# Designing a minibinder against a bacterial corrinoid adenosyltransferase

The surface this binder covered on the bacterial corrinoid adenosyltransferase was almost entirely helical. It offered a hydrophobic patch of leucines and other aliphatic side chains, together with a tryptophan and a methionine, bordered by several glutamates. The binder was a helical protein of 70 residues.

Target sequence: MARLTRITTRTGDSGQTGLADGSRVAKDSLRIQVLGDLDELNAALGLLAVEMRPLALEVIIPDIQQKLFSLGGETALPGHEELNGEAVGLLEMWQENLNEQLPPLEEFILPGGTRAAAQAHVARAVCRRTERSLWRLSHKEKVNFESLKYLNRLSDLLFDLARFLNHEAGAEETTWKREK

Starting binder sequence: MTAEEIRRVAREGAKKYPKEVKEYPKEEQKEIWKEAKKEVRERLRGRPVTEKDIGRASFVMWNMIVLNLH

The two are predicted to dock like this:
């Protein structure tokens, strides 16, 4: 059962200002940044879910949102690890199964197409930023490597998801054209 | 096919699988993906369905199996 009280608690109200050395302050700042990025990513996925109507994909986003919440929880509790290789493997299988239904991609594509596909690209960009934030935190303290892999695989999946959404809708994808 | 028809076919097929499939090695999960497609084709035999319908139902069934939603 989800721990809804963790999100709805007054975390800002508990703004503890205990004295800490510079290393502790830097880790707390990076941790807060990761938590904020995860919250934004989760919200972007929520918006994506509103735009998506393909039945085959309706379970993917809720599962990912649950996993991102777990990632937030382990980030908030240093030393706690919740995401594992099974979560990463599921993203890889989803991407593989979507890719089977797509033609080969031989050109760089620009984000766009249907509203859902465009939103998937937005979520991908946020996911990539979230991954960078988690890597920066990892330089200051040990983080769950499966969570780093999870964000990496999620960005790859969102790319193929955007392609799939356009493919299902019959929308063409704009390719990048090099200037002469 | 309607969304309810797709969910029904997927749920009925997913009932054949244990709850521990997500813990299986990836190669076995890939085989179950192939089996899910065969199961969907069999259940929809004789109906005027498209390959897109097959893909949708198979993907939903696969998700129900690995997410234990059946």

All structures and changes in binding described here were predicted by computer, and none was measured in an experiment. Each round made one or more substitutions in the parent sequence, meaning the best design up to that point, and was judged against it.

Round 1. Changing arginine 56 to tryptophan, in the binder's third helix, lowered predicted affinity. Arg56 had formed a salt bridge with the target's Glu168, and with tryptophan there the binder could no longer be placed reliably on the target. The large, rigid indole may have fitted too poorly to make up for the lost charge pair.

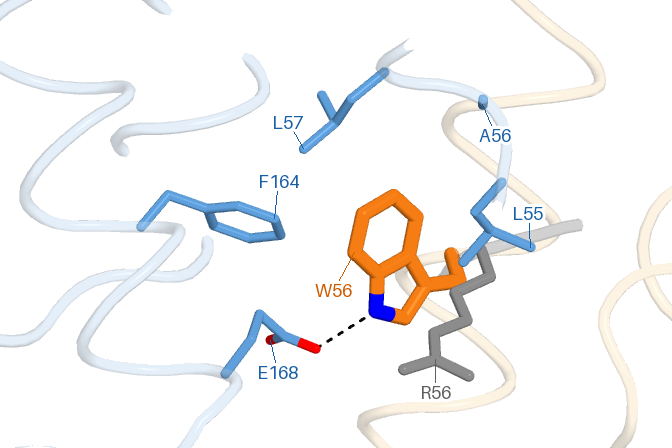
Arginine 56 to tryptophan, with the old side chain in gray, the new one in orange, and target residues including Leu55, Leu57, Phe164 and Glu168 in blue. These views use one predicted model apiece and draw its polar contacts as dashes; a bond that most other predictions lack is treated as absent in the text.

Round 2. A variant combining isoleucine 6 to valine in the first helix with arginine 56 to lysine and asparagine 63 to histidine in the third underperformed in silico. In the parent sequence, Ile6 rested against the target's Leu55, while Asn63 touched the target's Val59 and hydrogen-bonded to its Trp94 and the backbone of its Ala56. The variant had no dependable binding mode. Lysine kept the charge that had paired with Glu168, but valine shortened a hydrophobic side chain and histidine changed the hydrogen-bond geometry. Any of the three could have contributed.

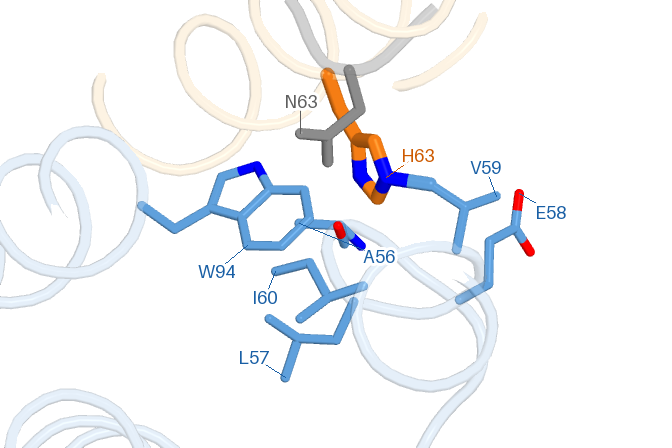
Asparagine 63 to histidine, beside target residues including Ala56, Val59 and Trp94.

Round 3. Arginine 7 to tryptophan, arginine 56 to phenylalanine and asparagine 63 to histidine together came out behind in the prediction. Arg7, on the first helix, had leaned on the target's Leu55 and paired with its Glu58. Aromatic rings could replace neither that salt bridge nor the one made by Arg56, and the Asn63 hydrogen bonds were again at risk. The modelled complex was too uncertain to show what happened.

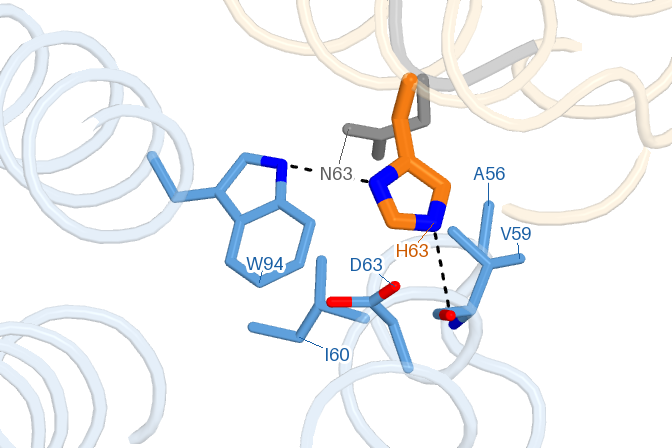
Asparagine 63 to histidine, with the target's Ala56, Val59, Ile60, Asp63 and Trp94.

Round 4. With arginine 7 to asparagine, tryptophan 33 to serine and phenylalanine 59 to glutamine, one in each helix, predicted affinity fell. The binder's Phe59 had nestled among the target's Ala56, Leu57, Ile60, Trp94, Asn97 and Leu98, and Trp33 had lain against Asn97 while hydrogen-bonding to Glu100. No convincing complex emerged. Trading both rings for polar side chains, along with losing the Arg7 salt bridge, probably removed too much of the interface.

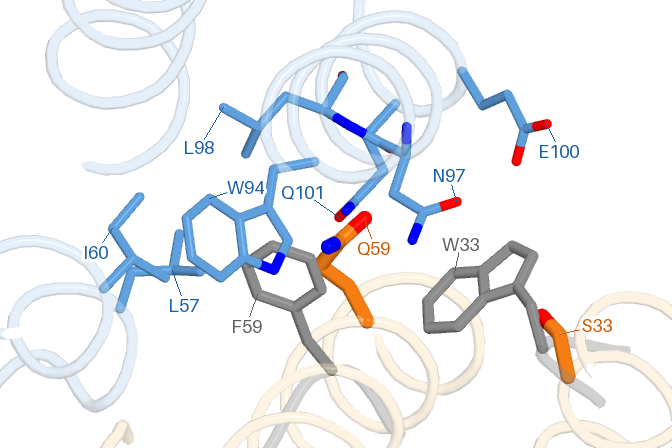
Phenylalanine 59 to glutamine and tryptophan 33 to serine, near target residues including Leu57, Trp94, Asn97 and Glu100.

Round 5. The single substitution of arginine 56 to leucine raised predicted affinity greatly. The salt bridge to Glu168 gave way to nonpolar contacts with the target's Leu55, Leu57 and Phe164. The binder's first helix also made new contacts: Ala3 met the target's Pro54, Ile6 met its Ala56, and Arg7 hydrogen-bonded to the backbone of its Arg53. Meanwhile the binder's Arg7, Phe59 and Leu67 lost touch with the target's Leu55, Ala56 and Val59, respectively. Taken with round 1, this suggested a hydrophobic site with room for leucine but poorly shaped for tryptophan. The variant became the parent sequence.

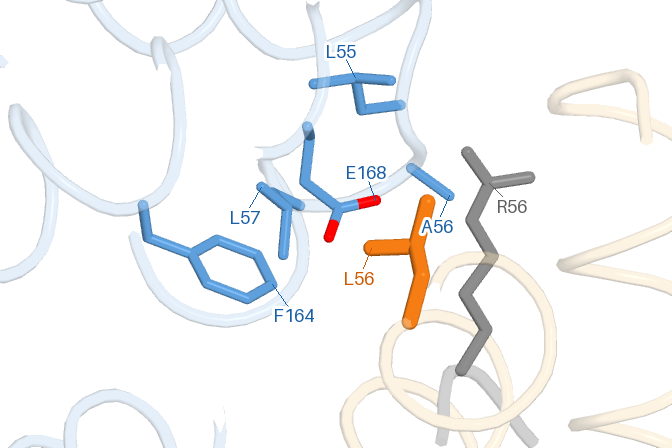
Arginine 56 to leucine, with the target's Leu55, Ala56, Leu57, Phe164 and Glu168.

Round 6. After a change of leucine 69 to methionine, in the binder's C-terminal tail, predicted affinity was much lower. Leucine had only grazed the target's Val59, whereas methionine settled against it. Elsewhere, the binder's Lys52 gained a hydrogen bond to the backbone of the target's Glu168 and stopped resting on its His167. These modest shifts did not readily explain so large a drop.

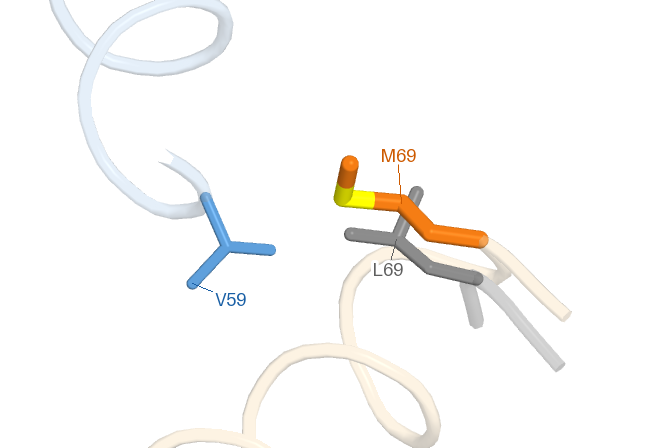
Leucine 69 to methionine, next to the target's Val59.

Round 7. Leucine 67 to arginine, late in the third helix, underperformed by a wide margin in silico. Leu67 had sat against the target's Asp63 and Trp94. Arginine might in principle have paired with the aspartate, but the prediction found no settled position for the binder. A compact nonpolar side chain against Trp94 seemed to matter more than a possible charge pair.

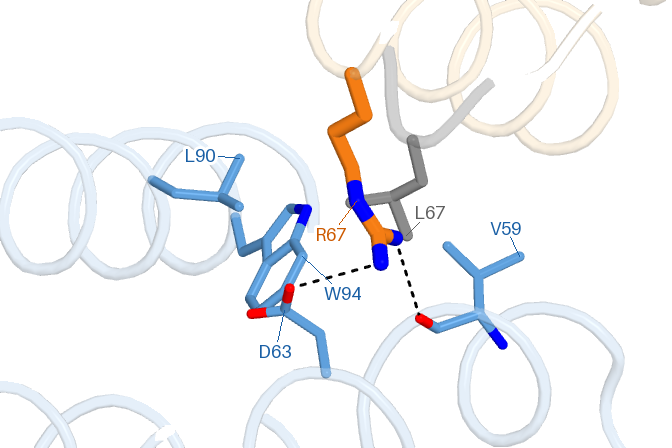
Leucine 67 to arginine, with the target's Val59, Asp63, Leu90 and Trp94.

Round 8. Substituting lysine 52 to glutamine, early in the third helix, made predicted affinity fall sharply. Glutamine kept the hydrogen bond to the backbone of the target's His167 and the contact with Glu168, but no longer lay against His167. The salt bridge from the binder's Lys37 to the target's Glu100 also disappeared. Lysine's longer chain and positive charge may have suited this acidic edge better than a neutral amide.

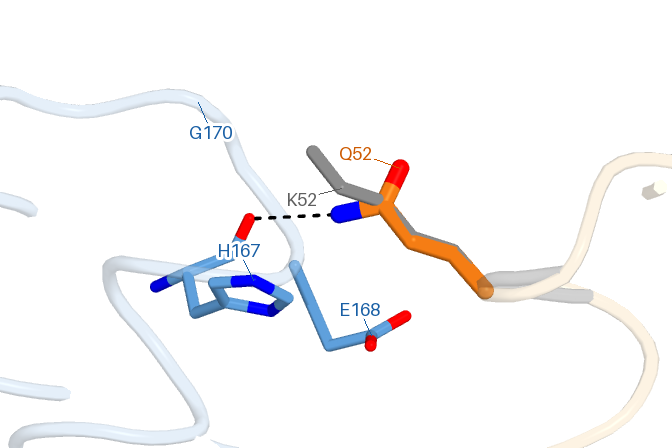
Lysine 52 to glutamine, beside the target's His167, Glu168 and Gly170.

Round 9. Isoleucine 6 to serine came out far behind in the prediction. Ile6 had covered the target's Ala56, and the small, polar serine made no lasting contact in its place. The isoleucine probably helped seat the first helix, and may also have supported the binder's own fold.

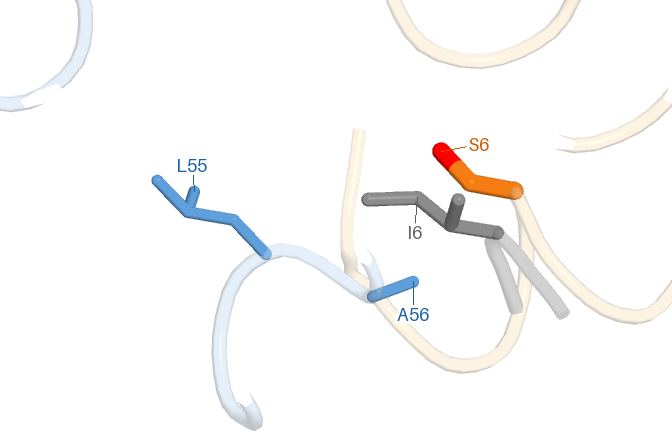
Isoleucine 6 to serine, near the target's Leu55 and Ala56.

Round 10. Lysine 52 to arginine, phenylalanine 59 to tryptophan and leucine 69 to lysine, made together, left predicted affinity far lower. In the parent sequence, Lys52 engaged the target's His167 and Glu168, Phe59 occupied the hydrophobic patch, and Leu69 brushed the target's Val59. The variant gave no trustworthy arrangement to compare. Tryptophan may have crowded the space around the target's Ile60, Trp94 and Leu98, but its effect could not be separated from the others.

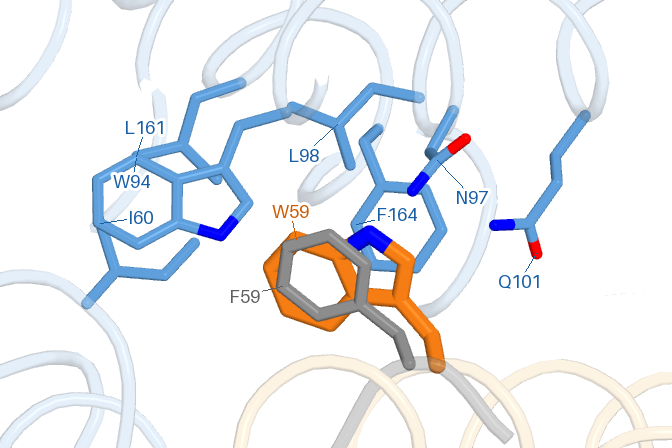
Phenylalanine 59 to tryptophan, among target residues including Ile60, Trp94, Leu98 and Phe164.

Round 11. A variant carrying lysine 22 to arginine, aspartate 53 to glutamate and tryptophan 62 to phenylalanine outperformed the parent sequence in silico. Lys22, in a binder loop, had made no consistent contact, whereas arginine hydrogen-bonded to the backbone of the target's Glu86 and lay along its Leu90. In the third helix, Glu53 just reached the target's Glu168, where aspartate had had no regular partner. Phe62 kept tryptophan's contact with the target's Met93 but gave up Leu90 and Trp94. The new loop contacts may have outweighed that loss, although no substitution was tested alone. All three were carried forward, alongside Leu56.

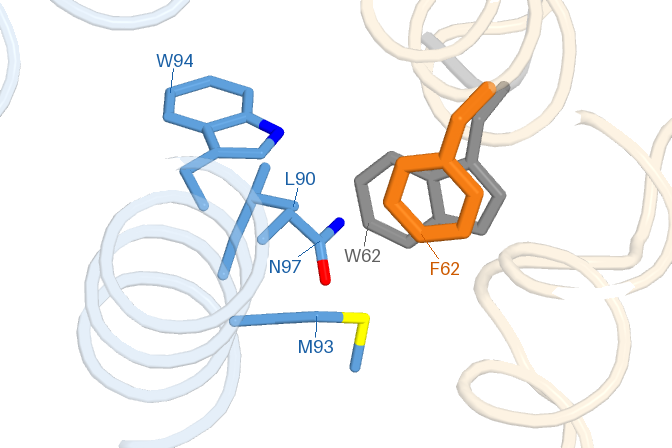
Tryptophan 62 to phenylalanine, with the target's Leu90, Met93, Trp94 and Asn97.

Round 12. Isoleucine 65 to alanine, in the third helix, came out behind the new parent sequence in the prediction. Neither side chain engaged the target consistently. However, the binder's Arg22 lost its hold on Glu86 and Leu90 and ended up near the target's Lys67, another positive charge, while the binder's Trp33 stopped leaning on Glu100. Ile65 may have braced the binder internally, keeping those side chains in position.

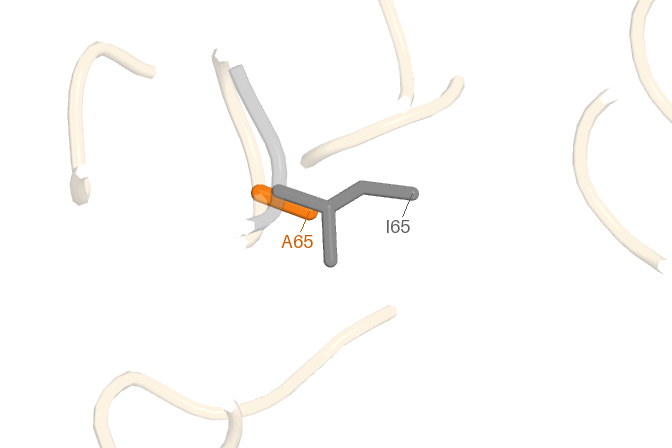
Isoleucine 65 to alanine, with no target residue near enough to draw.

Round 13. Isoleucine 32 to valine in the second helix, alanine 57 to valine in the third and histidine 70 to tyrosine at the C-terminus left predicted affinity essentially unchanged. None of these positions held onto the target before or after. Arg22 again lost its contacts, but the binder's Lys26 paired with the target's Glu92 and touched its Met93, Ile6 regained the target's Leu55, and Arg7 no longer sat close to the like charge of the target's Arg53. Gains and losses may have cancelled, and the parent sequence was kept.

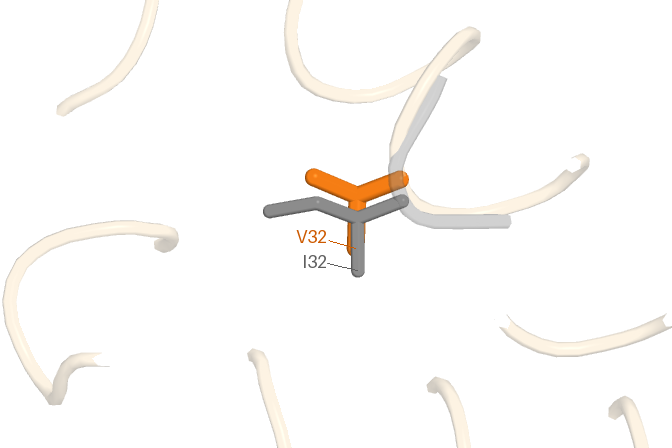
Isoleucine 32 to valine, with no target residue within drawing distance.

Round 14. With leucine 67 changed to lysine, predicted affinity fell steeply. Where leucine had rested on the target's Asp63 and Trp94, lysine left the binder without a well-defined placement. This echoed round 7 and strengthened the inference that a long, charged side chain was a poor match here, despite the nearby acid.

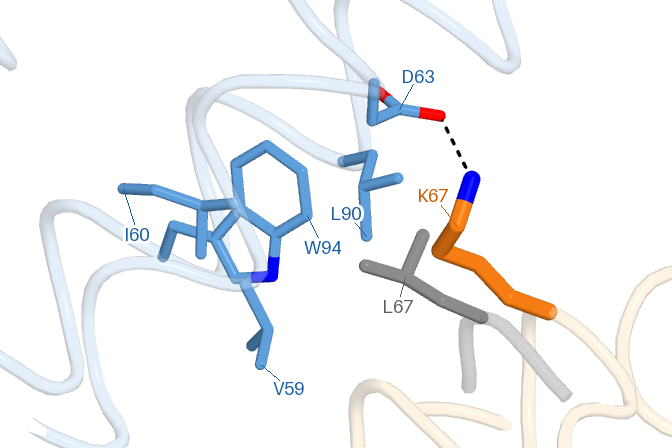
Leucine 67 to lysine, near target residues including Val59, Asp63 and Trp94.

Round 15. The combination of lysine 52 to arginine, isoleucine 54 to arginine and histidine 70 to phenylalanine underperformed heavily in silico. Arg52 reproduced lysine's contacts with the target's His167 and Glu168, and positions 54 and 70 had no stable target partner in either design. The binder's Arg22 let go of Glu86 and Leu90, but that had also happened in round 13 without a net cost, so the contacts left the result largely unexplained. A charge at position 54, in the third helix, may have disturbed the binder's own packing.

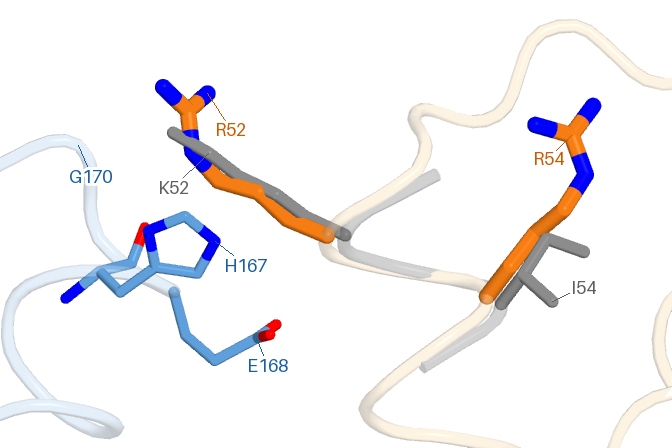
Lysine 52 to arginine and isoleucine 54 to arginine, with the target's His167, Glu168 and Gly170.

The best design overall came from round 11, and its predicted affinity was far higher than that of the starting binder. It carried lysine 22 to arginine, aspartate 53 to glutamate, arginine 56 to leucine and tryptophan 62 to phenylalanine, and its interface was modelled with confidence.

Final binder sequence: MTAEEIRRVAREGAKKYPKEVREYPKEEQKEIWKEAKKEVRERLRGRPVTEKEIGLASFVMFNMIVLNLH

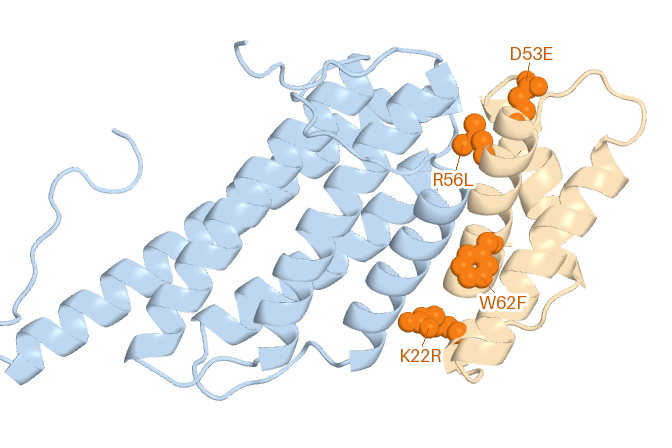
The whole final complex, with the target in pale blue, the binder in pale orange and the side chains that differ from the start as orange spheres.

Against this target, the predictions favored a third helix presenting well-sized hydrophobic side chains. The clearest cases were leucine at binder position 56, against the target's Leu55 and Leu57, and leucine at 67, against its Trp94, supported by isoleucine at 6 over the target's Ala56. The binder's Phe59 filled the hydrophobic patch and Asn63 hydrogen-bonded to Trp94, though both were only ever replaced alongside other residues.

Around that core, the predictions favored lysine at 52, beside the target's His167 and Glu168. The best design also paired its Arg7, Lys30 and Lys37 with the target's Glu58, Glu96 and Glu100, and laid Trp33 against the target's Asn97. The binder's Arg22, Glu53 and Phe62 were favored as a set. The computed results argued against tryptophan at 56, a positive charge at 67, serine at 6, glutamine at 52 and methionine at 69, and for caution with hydrophobic binder residues such as Ile65, which mattered even without a lasting contact with the target.